User: The target is a putative quinol monooxygenase from an unclassified Mucilaginibacter.

Target sequence: MEPLVLLIKFTANAGNKKEFKRLLMELFEAISKEPTFVNAILHEGVQQPDEILVYETWNETLENFLKVQMVKPYRALYEKALTALNVTRELSVYTPFASWVAEVPNRKLL

Starting nanobody, numbered sequentially: QVQLQESGGGLVQPGGSLRLSCAASGTTLSSNFIGWYRQAPGKERELVASIFGEVVKVYAESVEGRFTISRDNVKNTLYLQMNSLKPEDTAMYYCRDWNSNSWGQGTQVTVSS

Backbone model:
Amino acid sequence: MEPLVLLIKFTANAGNKKEFKRLLMELFEAISKEPTFVNAILHEGVQQPDEILVYETWNETLENFLKVQMVKPYRALYEKALTALNVTRELSVYTPFASWVAEVPNRKLL
Amino acid sequence: QVQLQESGGGLVQPGGSLRLSCAASGTTLSSNFIGWYRQAPGKERELVASIFGEVVKVYAESVEGRFTISRDNVKNTLYLQMNSLKPEDTAMYYCRDWNSNSWGQGTQVTVSS
């Protein structure tokens, strides 16, 4: 298994951030059903109020992710929303080399 | 505001070559995930080639070995070298900046004898 980690930093102004968060959560409902999806955590910036950071992990190569996952049709509404809401994004790619996970995490912390 | 302008399309015979260019302003292509898409009449847009950084290049299987994506960071311009063109490559070709989901207006490529 060669996990792939993506960090996607979105910049969304305060007027559009709430609607974008809703659309992003809808996108991840669809994404979470993919066989190679491992997990994702969506974050708001503490010092950068216009930023949303997605940390997501996949059991896929970067090449296959770009060819297959990024072109899935269910992403279309989210993609249109970036333009309509004037949201931009940056991609950073990592390969994990160590991890620690609590044995039974509490999914309702938020 | 991100603006993308494609050029270099045209009419070419099967087996010929073309080089497409996409000049960008309002963004720096060197740090972006960018690529080429095409749309044939009556079909949906499809990915042709994309580039992320200098190392990751992805091609549709139908063009692999014939097309080469590249980027000139000084000119802030994305290129697509298209060799051994086939009638099936006939389409409107678009440049896309994934970071902003911005599209150019397209350049027509027609491969016909």

Expert: Every structure and binding effect here is a computer prediction, not a measurement.

User: What does F52R do in the nanobody's CDR2?

Expert: Predicted affinity decreases. F52 rests against target L91 and V93, whereas arginine hydrogen-bonds to the L91 backbone. Binder F33 picks up target L91, but binder V56 leaves target L62. The new contacts apparently cannot replace the ring's hydrophobic packing.

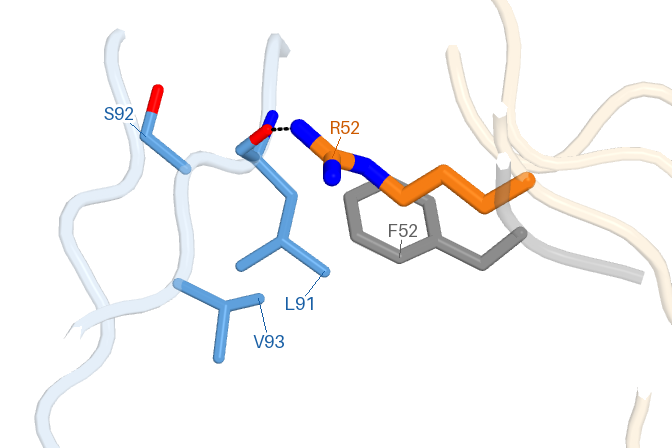
F52R beside target L91, S92 and V93, with the old side chain gray, the new one orange and target residues blue. Each close-up shows one of several predicted models, with close polar atoms joined by dashes; the text goes by what most predictions agree on, which may be fewer bonds.

User: And N101K, in CDR3?

Expert: It brings a large predicted loss. N101 hydrogen-bonds to the backbone of target E79, touches L82 and bonds to T83 through its own backbone. The mutant has no reliable bound model, but long, charged lysine may fit poorly where a short amide sat.

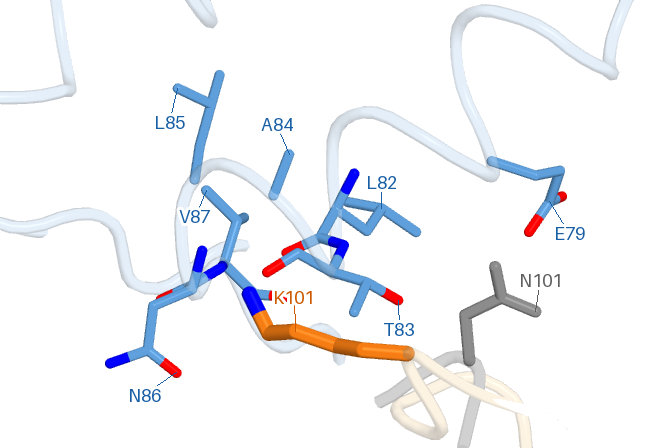
N101K laid onto the parent's pose, near target E79, L82 and T83.

User: What about F52L/N101K?

Expert: Predicted affinity falls sharply, and the binder cannot be placed with confidence. Both the ring against target L91 and V93 and the amide at target E79 are gone. N101K does similar damage alone, so leucine's effect is unknown.

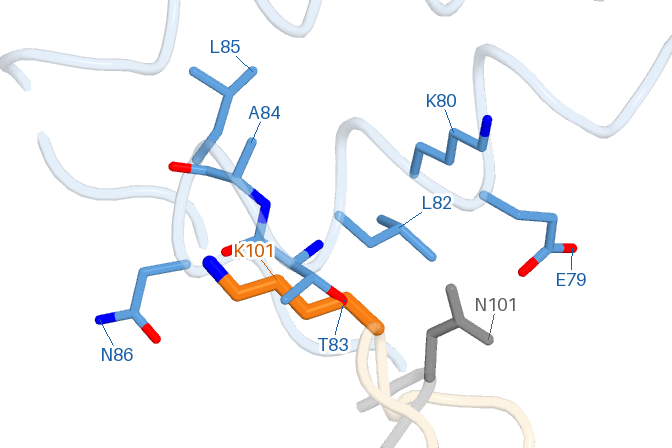
N101K from the double mutant, laid onto the parent's pose near target E79, L82 and T83.

User: How does V58I/Y59H fare in CDR2?

Expert: Predicted affinity is about unchanged, so the parent stays. Isoleucine covers target E63, L66 and K67 as valine does, and histidine, like tyrosine, only grazes K67.

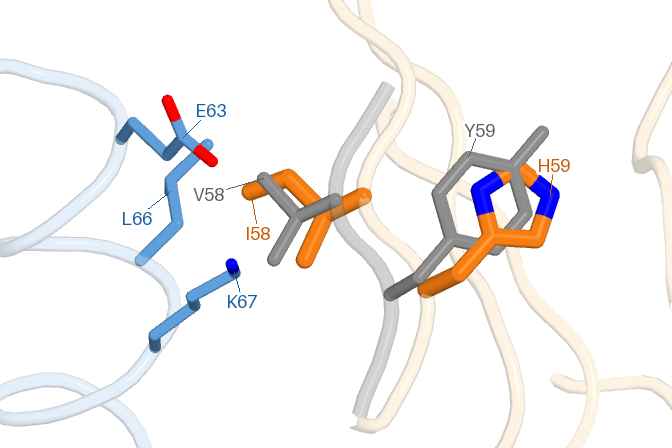
V58I/Y59H with target E63, L66 and K67.

User: What happens with V56T, in the same loop?

Expert: It gives a predicted gain and becomes the parent. Threonine keeps valine's contact with target L62, while binder V58 slips off target K67. A hydroxyl on a similarly shaped side chain may suit a partly exposed spot, though the contacts don't explain the gain.

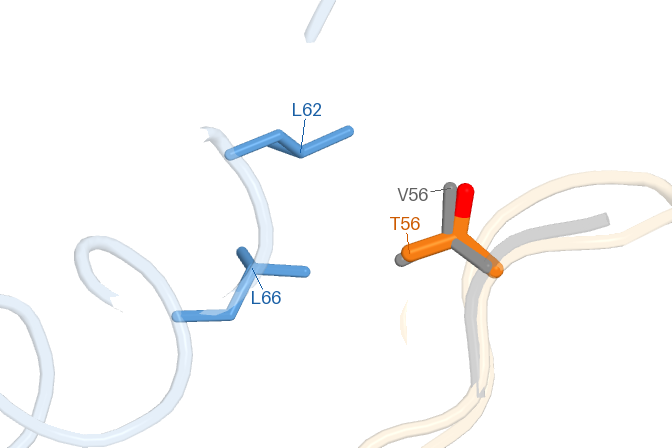
V56T with target L62 and L66.

User: What does W98D do in CDR3?

Expert: The predicted loss is large. W98 nestles among target I8, M70, R89 and L91, with its backbone hydrogen-bonded to R89. No dependable complex emerges with aspartate, which is probably too small and polar for this mostly hydrophobic patch.

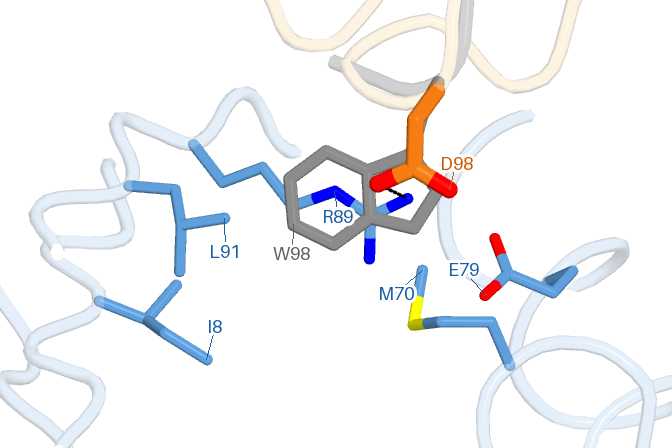
W98D among target I8, M70, E79, R89 and L91.

User: And next door, N99I?

Expert: Predicted affinity decreases steeply. N99 holds the backbone of target R89 through both its own backbone and its side chain. Isoleucine lies against target R89 and E90 and makes a hydrogen bond to R89 from its backbone, but its side chain cannot form one. Binder N101 also loses its bond to target T83. The amide's bonding seems to matter more than added packing.

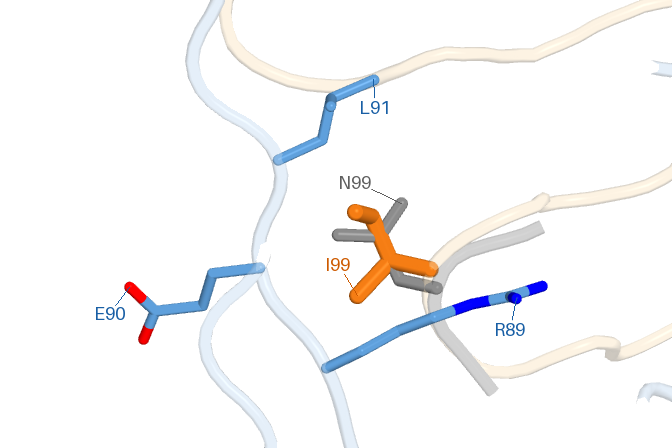
N99I alongside target R89, E90 and L91.

User: How about V58L/W98Q?

Expert: This mutant shows a large predicted loss, with no trustworthy bound arrangement. In the parent, V58 touches target E63 and L66, and W98 covers the patch around target I8. Losing tryptophan is the likelier cause, but this pair cannot separate the mutations.

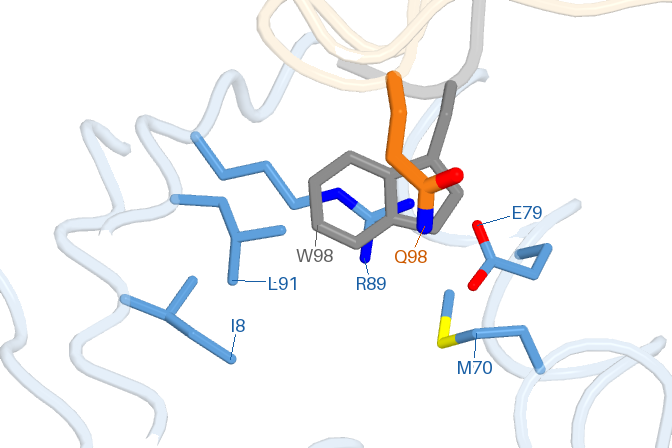
W98Q from the double mutant, with target I8, M70, R89 and L91.

User: What comes of N101E?

Expert: Predicted affinity drops heavily, and the binder's placement is uncertain. Glutamate cannot donate asparagine's hydrogen bond to the target E79 backbone. Since lysine also fails, the site probably prefers a short, neutral amide to either charge.

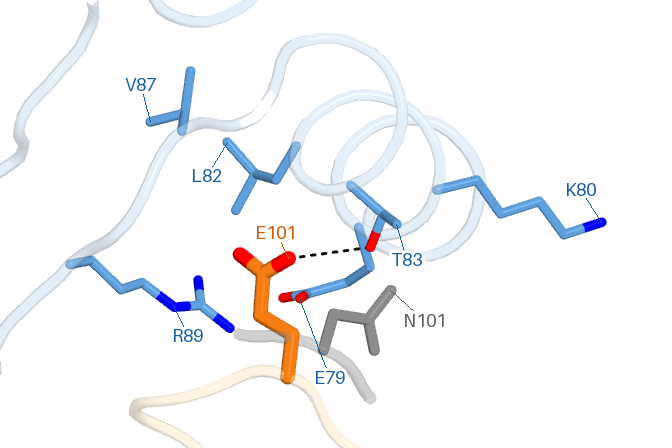
N101E near target E79, L82, T83 and R89.

User: And W98Q by itself?

Expert: It causes a large predicted loss even without V58L, again leaving no convincing complex. Glutamine is neutral, which suggests that the trouble is losing tryptophan's broad ring against target I8, M70, R89 and L91.

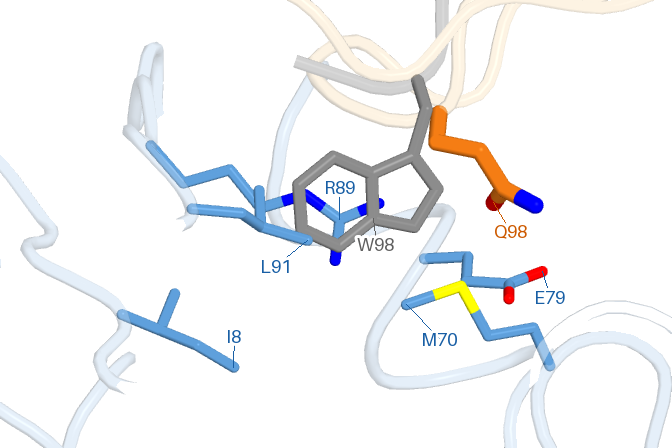
W98Q with target I8, M70, E79, R89 and L91.

User: What is the effect of F52V?

Expert: Predicted affinity decreases. Valine touches target L66 instead of L91 and V93, and binder V58 regains target K67. Though hydrophobic, valine appears too short to reach the strand that phenylalanine covers.

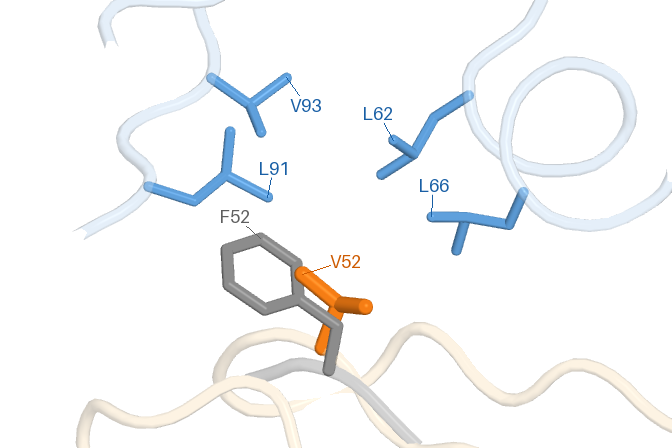
F52V with target L62, L66, L91 and V93.

User: How does W98E do?

Expert: The result is a large predicted loss, with no well-defined binding mode. Any attraction to target R89 seems unable to replace tryptophan's packing there and on I8, M70 and L91, consistent with the aspartate and glutamine mutants.

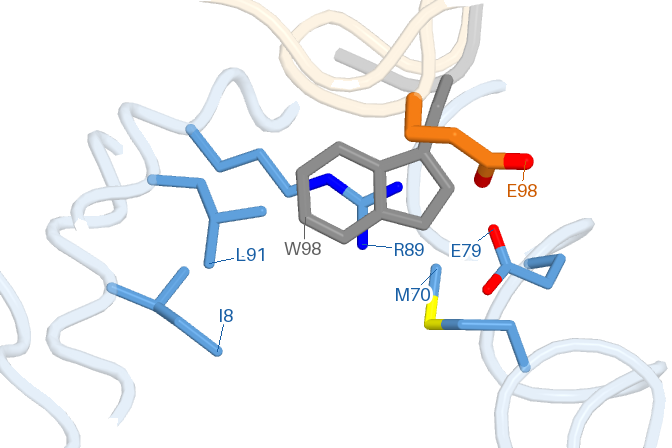
W98E amid target I8, M70, E79, R89 and L91.

User: What about F52Y?

Expert: Predicted affinity holds roughly level, and the parent keeps F52. Tyrosine preserves the contacts with target L91 and V93, reaches L62 and hydrogen-bonds to the L91 backbone. The aromatic ring looks like the useful part, as the extras bring no clear benefit.

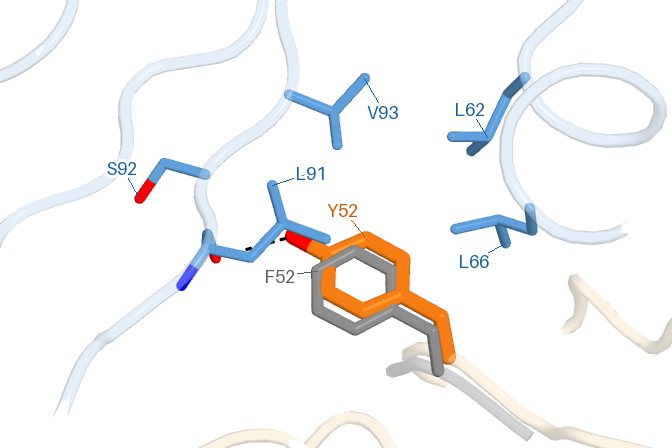
F52Y beside target L62, L66, L91, S92 and V93.

User: And V55T/S100T, spanning CDR2 and CDR3?

Expert: Predicted affinity increases, and both mutations join V56T in the parent. Binder position 55 has no stable target contact before or after. S100 brushes target T83 and T88, and T100 only T88. These contacts don't account for the gain, and neither mutation can be credited alone.

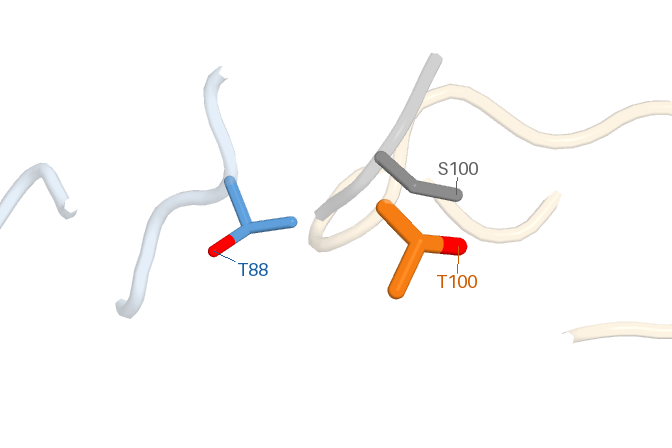
S100T near target T88.

User: What does F33S do in CDR1?

Expert: It produces a predicted loss. F33 leans on target L66 and M70, while serine makes no lasting contact. Binder L47 also loses target V71, and binder T56 loses target L62, so a hydrophobic side chain here may help seat the surrounding surface.

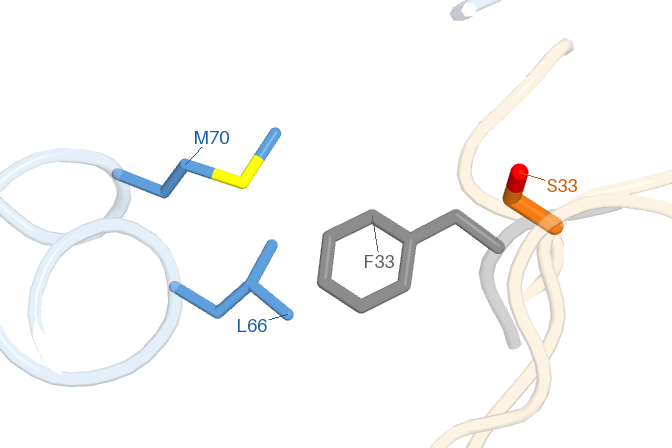
F33S with target L66 and M70.

User: And F33L?

Expert: Predicted affinity increases, making this mutant the parent. Leucine meets target L66 and M70 just as phenylalanine does. Taken with serine, this suggests a need for hydrophobic bulk that does not have to be aromatic, though the contacts don't show why leucine is preferred.

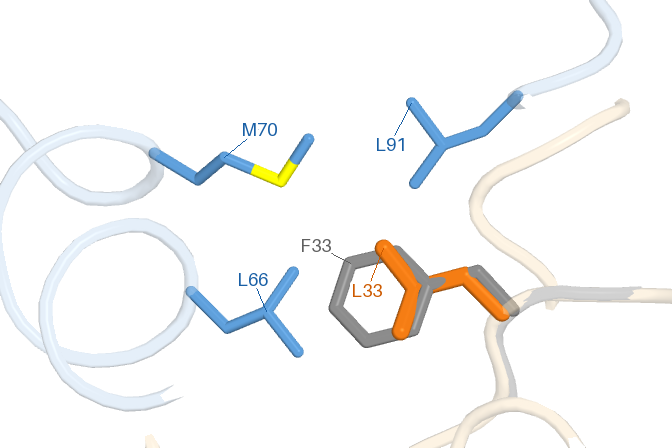
F33L with target L66, M70 and L91.

User: Which design is best overall?

Expert: It is F33L/V55T/V56T/S100T, with a large predicted gain over the start and a confidently modelled interface.

Final sequence: QVQLQESGGGLVQPGGSLRLSCAASGTTLSSNLIGWYRQAPGKERELVASIFGETTKVYAESVEGRFTISRDNVKNTLYLQMNSLKPEDTAMYYCRDWNTNSWGQGTQVTVSS

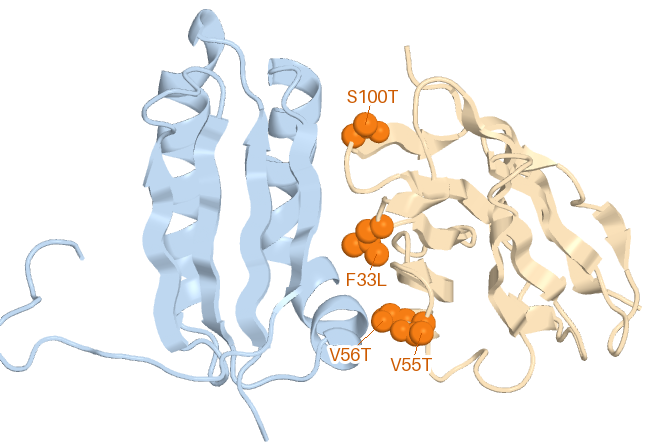
The final complex, with the target pale blue, the binder pale orange and side chains that differ from the start as orange spheres.

User: What does this target want from a binder?

Expert: The predictions favor a CDR3 with tryptophan at 98, covering target I8, M70, R89 and L91, and asparagines at 99 and 101, hydrogen-bonding to the target backbone at R89 and E79. Binder R96 forms a salt bridge with target E79 while lying near the like-charged target R89, but its importance is untested.

In the other loops, they favor an aromatic ring at binder 52 against target L91 and V93. Along the target's helical surface, they favor leucine at binder 33 against L66 and M70, and threonine at binder 56 against L62 and E63. Threonines at binder 55 and 100 help as a pair, and V58I/Y59H is tolerated.

They argue against smaller polar or acidic residues at 98, isoleucine at 99, either charge at 101, arginine or valine at 52, and serine at 33.